# Side chains at the interface of a minibinder and a Shewanella repressor

The site on the Shewanella glycine cleavage system transcriptional repressor posed a mixed chemical problem. Its strands and a short helical segment placed nonpolar side chains among charged groups and exposed backbone, so a binder had to cover greasy surface without stranding polar atoms.

Target sequence: MNKMFVTTVTGIVTPGVVKAMANLTREAGGEWLSSKVIKMDAWFAALMKVAIAGDKVASLQADFVQQFPELVFSFSDMAEVLSEHTRSLRFNVDCSDRPGLTREIVDILSNLDLEVEQMECNRVHVSTLGQTVFSAKLAVSVPDEISGDSIIELLENVSQDARVSLT

Starting binder, a helical design of 87 residues: GDEEVEEIIEAMREIRRVMYGLALISMGARLIEVLVERYSRRLSERLRRRVLRRLRRIRERSREMSNEEIARALEDILEELKRAVEQ

Here is the predicted structure of the unmutated complex.
Amino acid sequence: MNKMFVTTVTGIVTPGVVKAMANLTREAGGEWLSSKVIKMDAWFAALMKVAIAGDKVASLQADFVQQFPELVFSFSDMAEVLSEHTRSLRFNVDCSDRPGLTREIVDILSNLDLEVEQMECNRVHVSTLGQTVFSAKLAVSVPDEISGDSIIELLENVSQDARVSLT
Amino acid sequence: GDEEVEEIIEAMREIRRVMYGLALISMGARLIEVLVERYSRRLSERLRRRVLRRLRRIRERSREMSNEEIARALEDILEELKRAVEQ
């Protein structure tokens, strides 16, 4: 009965455009299951997962295009709303910088078949000591049967000085 | 000389900036290790070994320690190093 689709949208941001899209969705009887919005100067991009009654998917998509003609939309195929028993866990990984850290972190998570929702990597140079500190913030979709502690232990293997914490 | 003392004090300020200003408390331990290695000639062997042993213990137990506990332990080490360097 309820279906979902994923949409991407890009364009020039106007005041309240994200709120207006959310209101249009709610008025149609749908909801945003998740969203990521990135703004750069006057431009924005958003990724939205929308759940709505299947017989209203086409009309909602048409309403998006009609009411926001200055934006570019792309819609995924309609799918059943699937419930997986997962939760979002947030990790910080702090260590001395070295080549390959980002790739190795991604490899560890990929080897566990874990979906990375978000990853921010920062590097901080400590000039008086000639050192660079690496810091990564991760949001990961984790099945309920996998503990955060087991993921911490695996991520700690990226370096001898790594500190991994669940936030 | 006095030039090295000033360098060490400035490095300690930068370590604290990383710990508190950037909220990377645990990285203070690694940075203090580098400080101790870089200025090893200014420190007695006994002090250097004691500090490195304490830092290793902090690193090994860091998951069990809160950020405040780690910061306290690292500040104690920084104070001891500062006193030793200023003598």

Every structure and binding outcome described here was computed rather than measured.

Initially, binder helices 1 and 2 surrounded target L129, binder E14 hydrogen-bonded to target S127 and T128, and binder M27 lay against the strands. Each variant was built on the working design, the best so far, and compared with it.

## Helices 1 and 2 against the strands and target L129

The R17→E/R30→W change helped predicted binding. Binder R30 had only grazed target S96, Q131 and D161, whereas W30 packed against target S96, Q131, T132 and V133. Binder position 17 had no steady contact either way. A broad ring covering the strands was the likelier cause, although the pair was not separated. Both substitutions were carried forward.

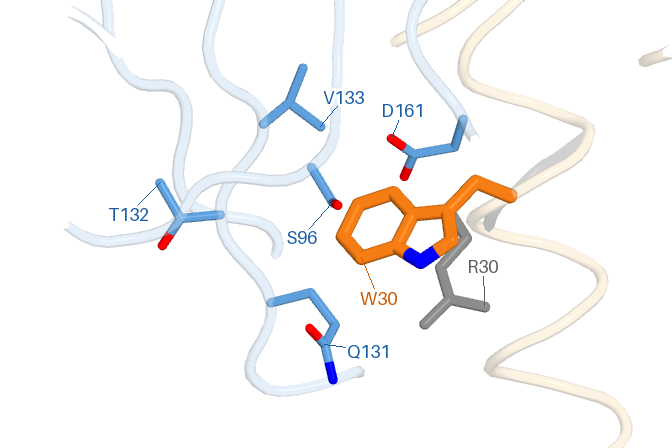
R30→W near target S96, Q131, T132, V133 and D161, with the old side chain gray, the new one orange and target residues blue. In every panel, a dashed line is a polar contact in that particular model; the discussion ignores those that don't recur across predictions.

Following I15→M/V18→F, the complex showed greatly impaired predicted binding. Binder I15 had rested on target L129, and binder V18 had brushed target V126. The variant could not be placed reliably, so crowding by phenylalanine remained a conjecture. The working design stood.

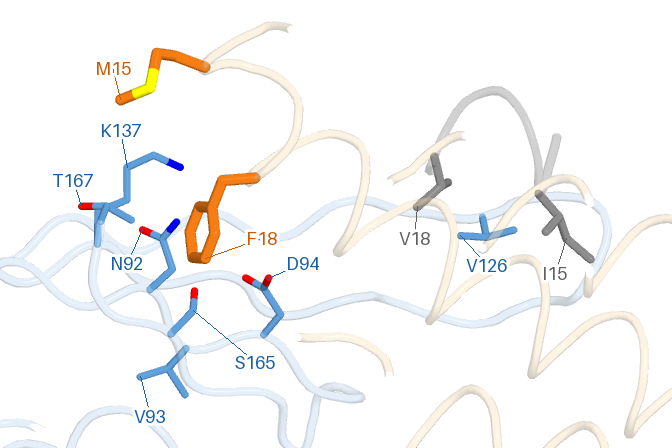
I15→M/V18→F laid onto the earlier pose, with target residues including N92, D94, V126 and K137.

A11→I/L31→F was evaluated next and was predicted to bind far more weakly than the working design. Binder A11 and L31 had both touched target L129, with L31 also reaching target V126. No dependable pose emerged. The larger side chains may have overfilled this region, but neither could be blamed individually, and neither was kept.

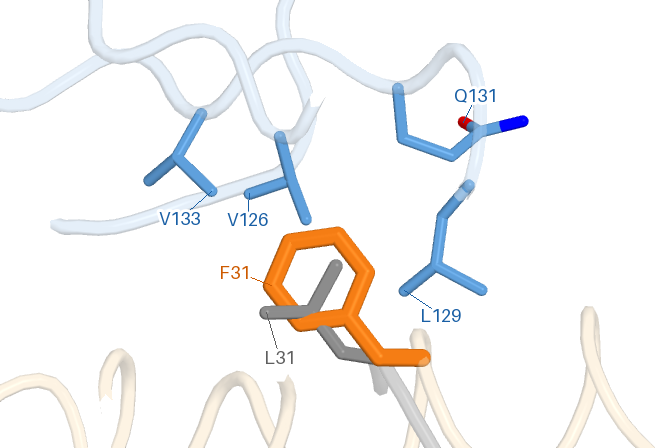
L31→F with target V126, L129, Q131 and V133.

## The target's terminal strand and sheet face

R63→A/K82→A against this target was computed to be favorable. Binder R63 gave up salt bridges to target E153 and E156, and in a shifted pose A63 packed against target L166 and formed a backbone-to-backbone hydrogen bond with it. The backbone of binder A23 also gained a bond to target K137, while binder I15 loosened from target L129. Binder position 82 made no steady contact before or after. The new seating plausibly outweighed the lost salt bridges, and both substitutions were retained.

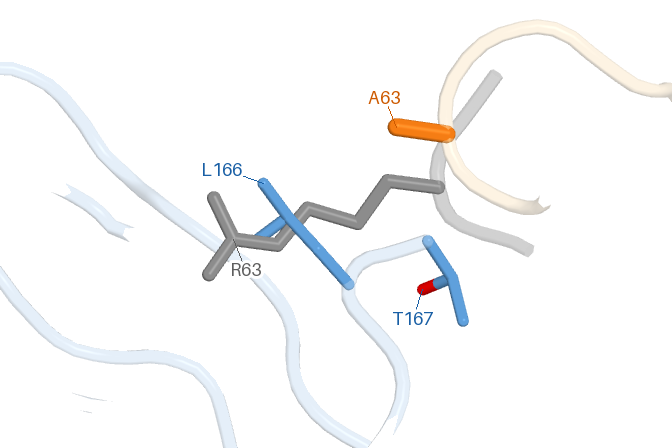
R63→A near target L166 and T167, with the old binder laid onto the new pose.

With M27→A, the binder was expected to bind the target more readily. Methionine had spread over target V124, V133 and S135. Alanine kept only the V133 packing, but its backbone hydrogen-bonded to target D94. This lone substitution suggested that a small side chain let helix 2 settle against the sheet, and it joined the working design.

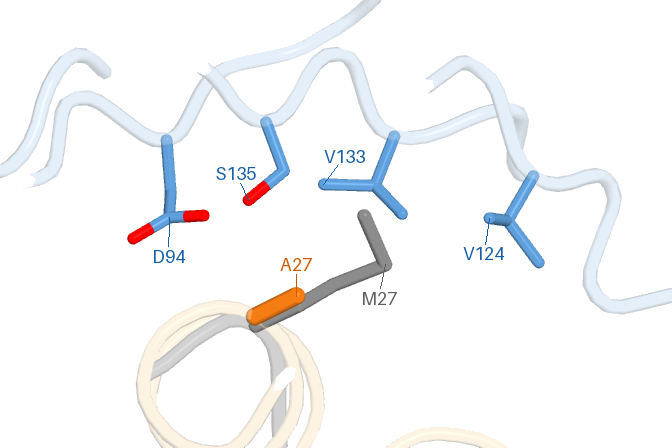
M27→A with target D94, V124, V133 and S135.

## The target's short helix and neighboring strands

The predicted outcome of E14→Y/L24→Q was a loss of binding. Tyrosine preserved packing against target V126 and T128 but lost the glutamate's hydrogen bonds to the backbone and side chains of target S127 and T128. Binder Q24 only skimmed target N122, where leucine had packed. Either loss could have mattered, and the variant was dropped.

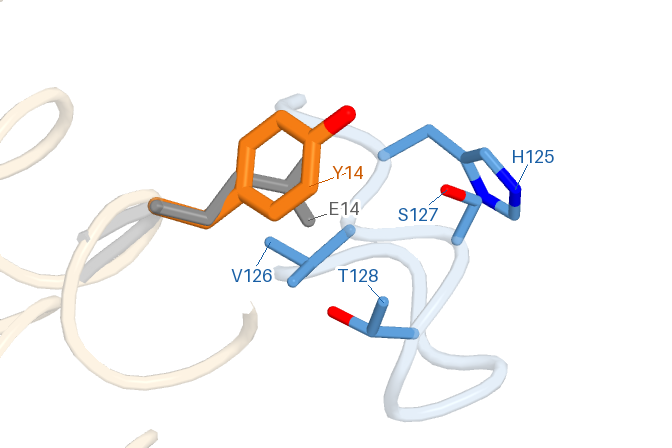
E14→Y beside target H125, V126, S127 and T128.

The E14→K/A27→V change severely hurt predicted binding. No reliable pose remained for inspection. Lysine could not accept hydrogen bonds as binder E14 could, and branched valine might have obstructed the approach of binder position 27 to target D94. Both explanations were inferences, and the working design stayed unchanged.

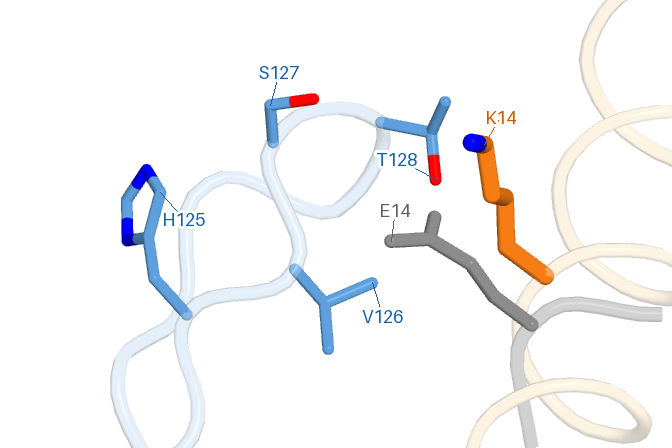
E14→K with target H125, V126, S127 and T128.

Following W30→L, the modelled complex showed sharply impaired binding. In the working design, binder W30 covered target D94, C95, S96, V133 and R163 and hydrogen-bonded to the backbone of target D161. Leucine retained most of that packing but lost S96 and the hydrogen bond, and binder A27 and E33 also lost packing. Hydrophobicity alone apparently could not replace the indole's breadth and NH donor. Tryptophan stayed.

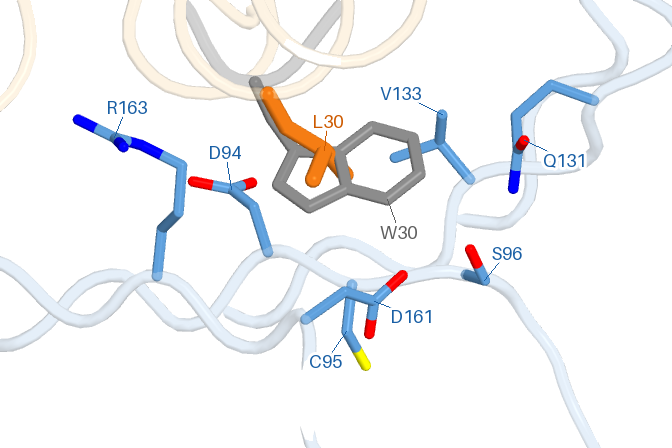
W30→L among target D94, C95, S96, V133, D161 and R163.

## Helix 3 and the nonpolar contacts of helices 1 and 2

On evaluation, L35→E/A63→T was predicted to bind far more weakly than the working design. Binder E35 still touched target L129, but set a carboxylate beside a nonpolar side chain. Binder T63 lost both the packing and the backbone bond to target L166. Either defect could have contributed, and the pair was discarded.

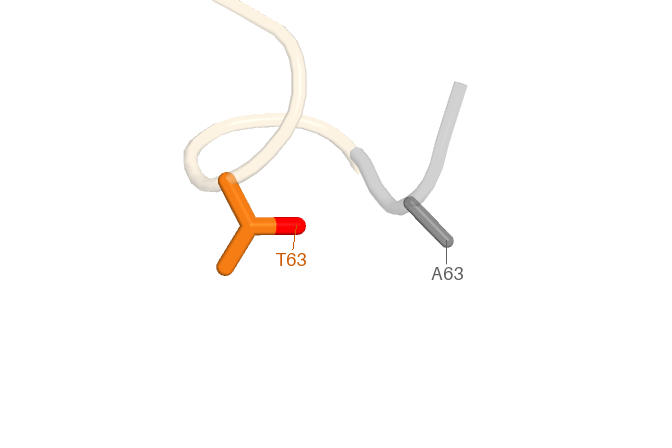
A63→T with the old binder laid onto the new pose and no target residue close enough to draw.

V18→L/A63→E had essentially no computed effect on binding. Binder L18 packed against target V124, which valine had only brushed, and binder E63 kept alanine's packing and backbone bond to target L166. That bond therefore did not require alanine. The variant was not adopted.

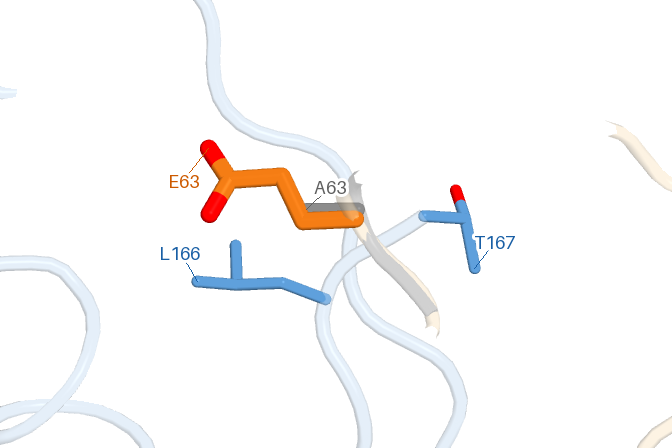
A63→E beside target L166 and T167.

Carrying L31→I/R59→S, the binder was expected to bind less readily. Binder I31 held target V126 but lost target L129. Binder S59 gained a hydrogen bond to the backbone of target V164 and removed a like-charge encounter with target R163, but surrendered packing against target R163 and S165. Lost packing may have outweighed the polar gains, and neither substitution was kept.

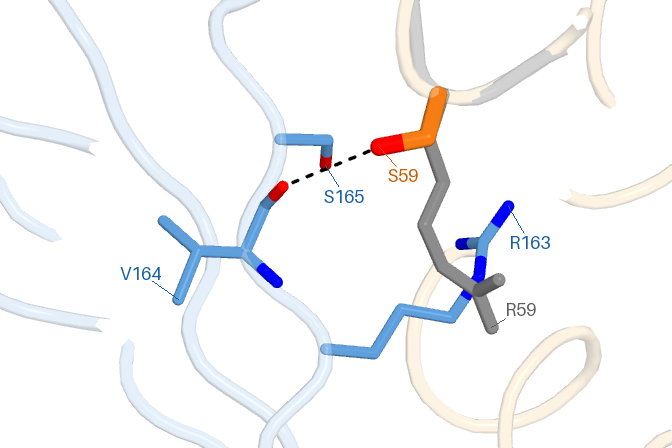
R59→S near target R163, V164 and S165.

## Contacts from target H125 to Q131

The modelled outcome of E14→H was no real change in binding. Histidine kept the packing against target V126 and T128 and a hydrogen bond to T128, though the glutamate's other bonds disappeared. Binder I15 regained target L129. A negative charge thus seemed dispensable here, but the working design retained E14.

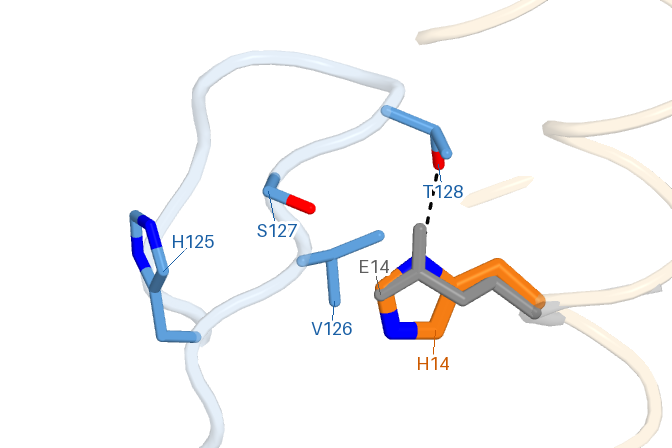
E14→H beside target H125, V126, S127 and T128.

The A27→H/V34→M change hurt predicted binding badly. Binder A27 had sat against target D94 and V133, and binder V34 against target L129 and Q131. The variant had no trustworthy pose and was set aside. The result fitted a preference for a small residue at binder position 27, although M34 could also have been responsible.

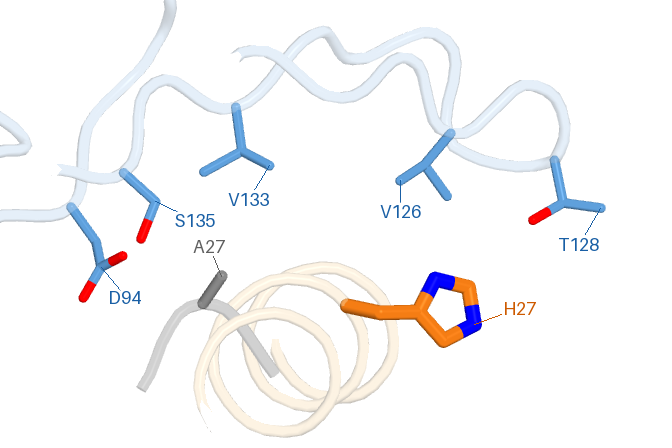
A27→H laid onto the earlier pose, with target D94, V126, T128, V133 and S135.

## Along helix 1 and the end of helix 3

Following L22→V/S62→A, the complex showed about the same predicted binding. Binder V22 made only glancing contact with target V124, where leucine had packed, and binder A62 lost serine's hydrogen bond to the backbone of target L166. New packing of binder L24 on target S135 and binder A63 on target T167 may have compensated. Neither substitution was carried forward.

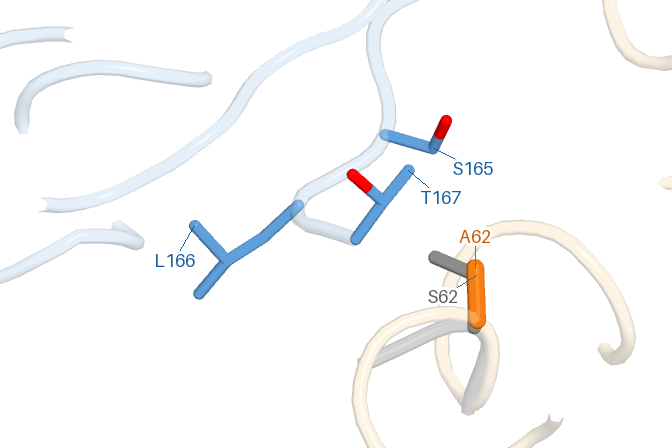
S62→A near target S165, L166 and T167.

A11→L/E86→L was evaluated and predicted to bind about as strongly as the working design. Binder L11 reached target T128 as well as L129, while binder E10 lost its T128 packing and binder E14 lost a bond to target S127. Binder position 86 made no steady contact in either form. The exchange appeared roughly even and was not retained.

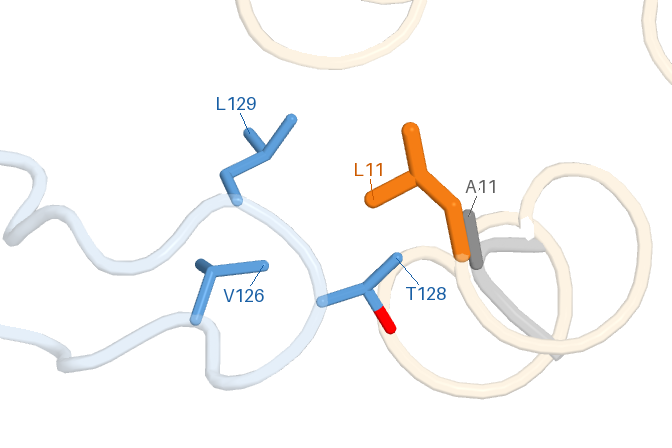
A11→L with target V126, T128 and L129.

E14→R/I15→V against the target had no appreciable predicted effect. Arginine kept target V126 and traded the bonds to target S127 and T128 for one to the backbone of target H125. Binder V15 lost isoleucine's faint touch on target L129. Charge reversal was tolerated in this pairing, perhaps because a hydrogen bond to this stretch persisted. The working design stood.

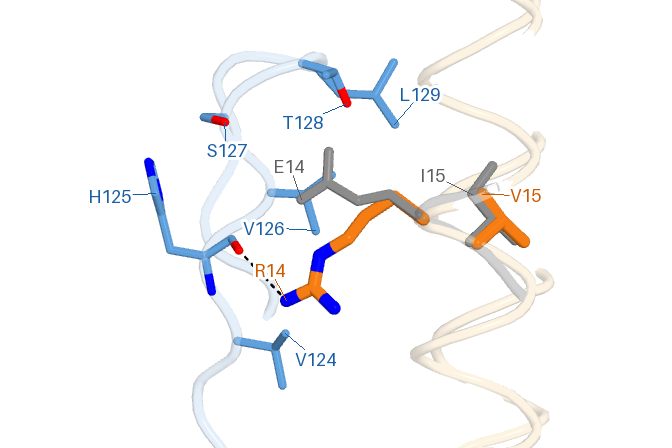
E14→R/I15→V with target V124 through L129.

## The assembled interface

The best design overall was the one completed by M27→A, carrying R17→E/M27→A/R30→W/R63→A/K82→A. It was predicted to bind far better than the start, with a confidently modelled interface.

Final sequence: GDEEVEEIIEAMREIREVMYGLALISAGAWLIEVLVERYSRRLSERLRRRVLRRLRRIRERSAEMSNEEIARALEDILEELARAVEQ

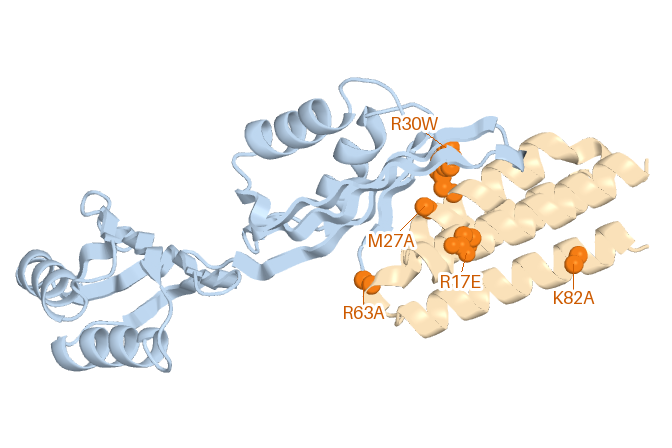
The final complex, with the target pale blue, the binder pale orange and side chains differing from the start as orange spheres.

The predictions most clearly favored a large and a small residue together on binder helix 2: tryptophan at 30, covering the strands and bonding to target D161, and alanine at 27, with its backbone bonded to target D94. At binder position 63 they favored a residue that preserved backbone pairing with target L166, as alanine and glutamate did. At binder position 14, hydrogen bonding to target H125–T128 seemed to matter more than charge. Nonpolar binder A11, L31, V34 and L35, together with R38, enclosed target L129, and binder E33 formed a salt bridge with target R163.

The predictions argued directly against leucine at binder position 30 and methionine at 27. Paired substitutions gave less certain warnings against other larger residues at 27, tyrosine or lysine at 14, phenylalanine at 18 or 31, a charge at 35 and threonine at 63.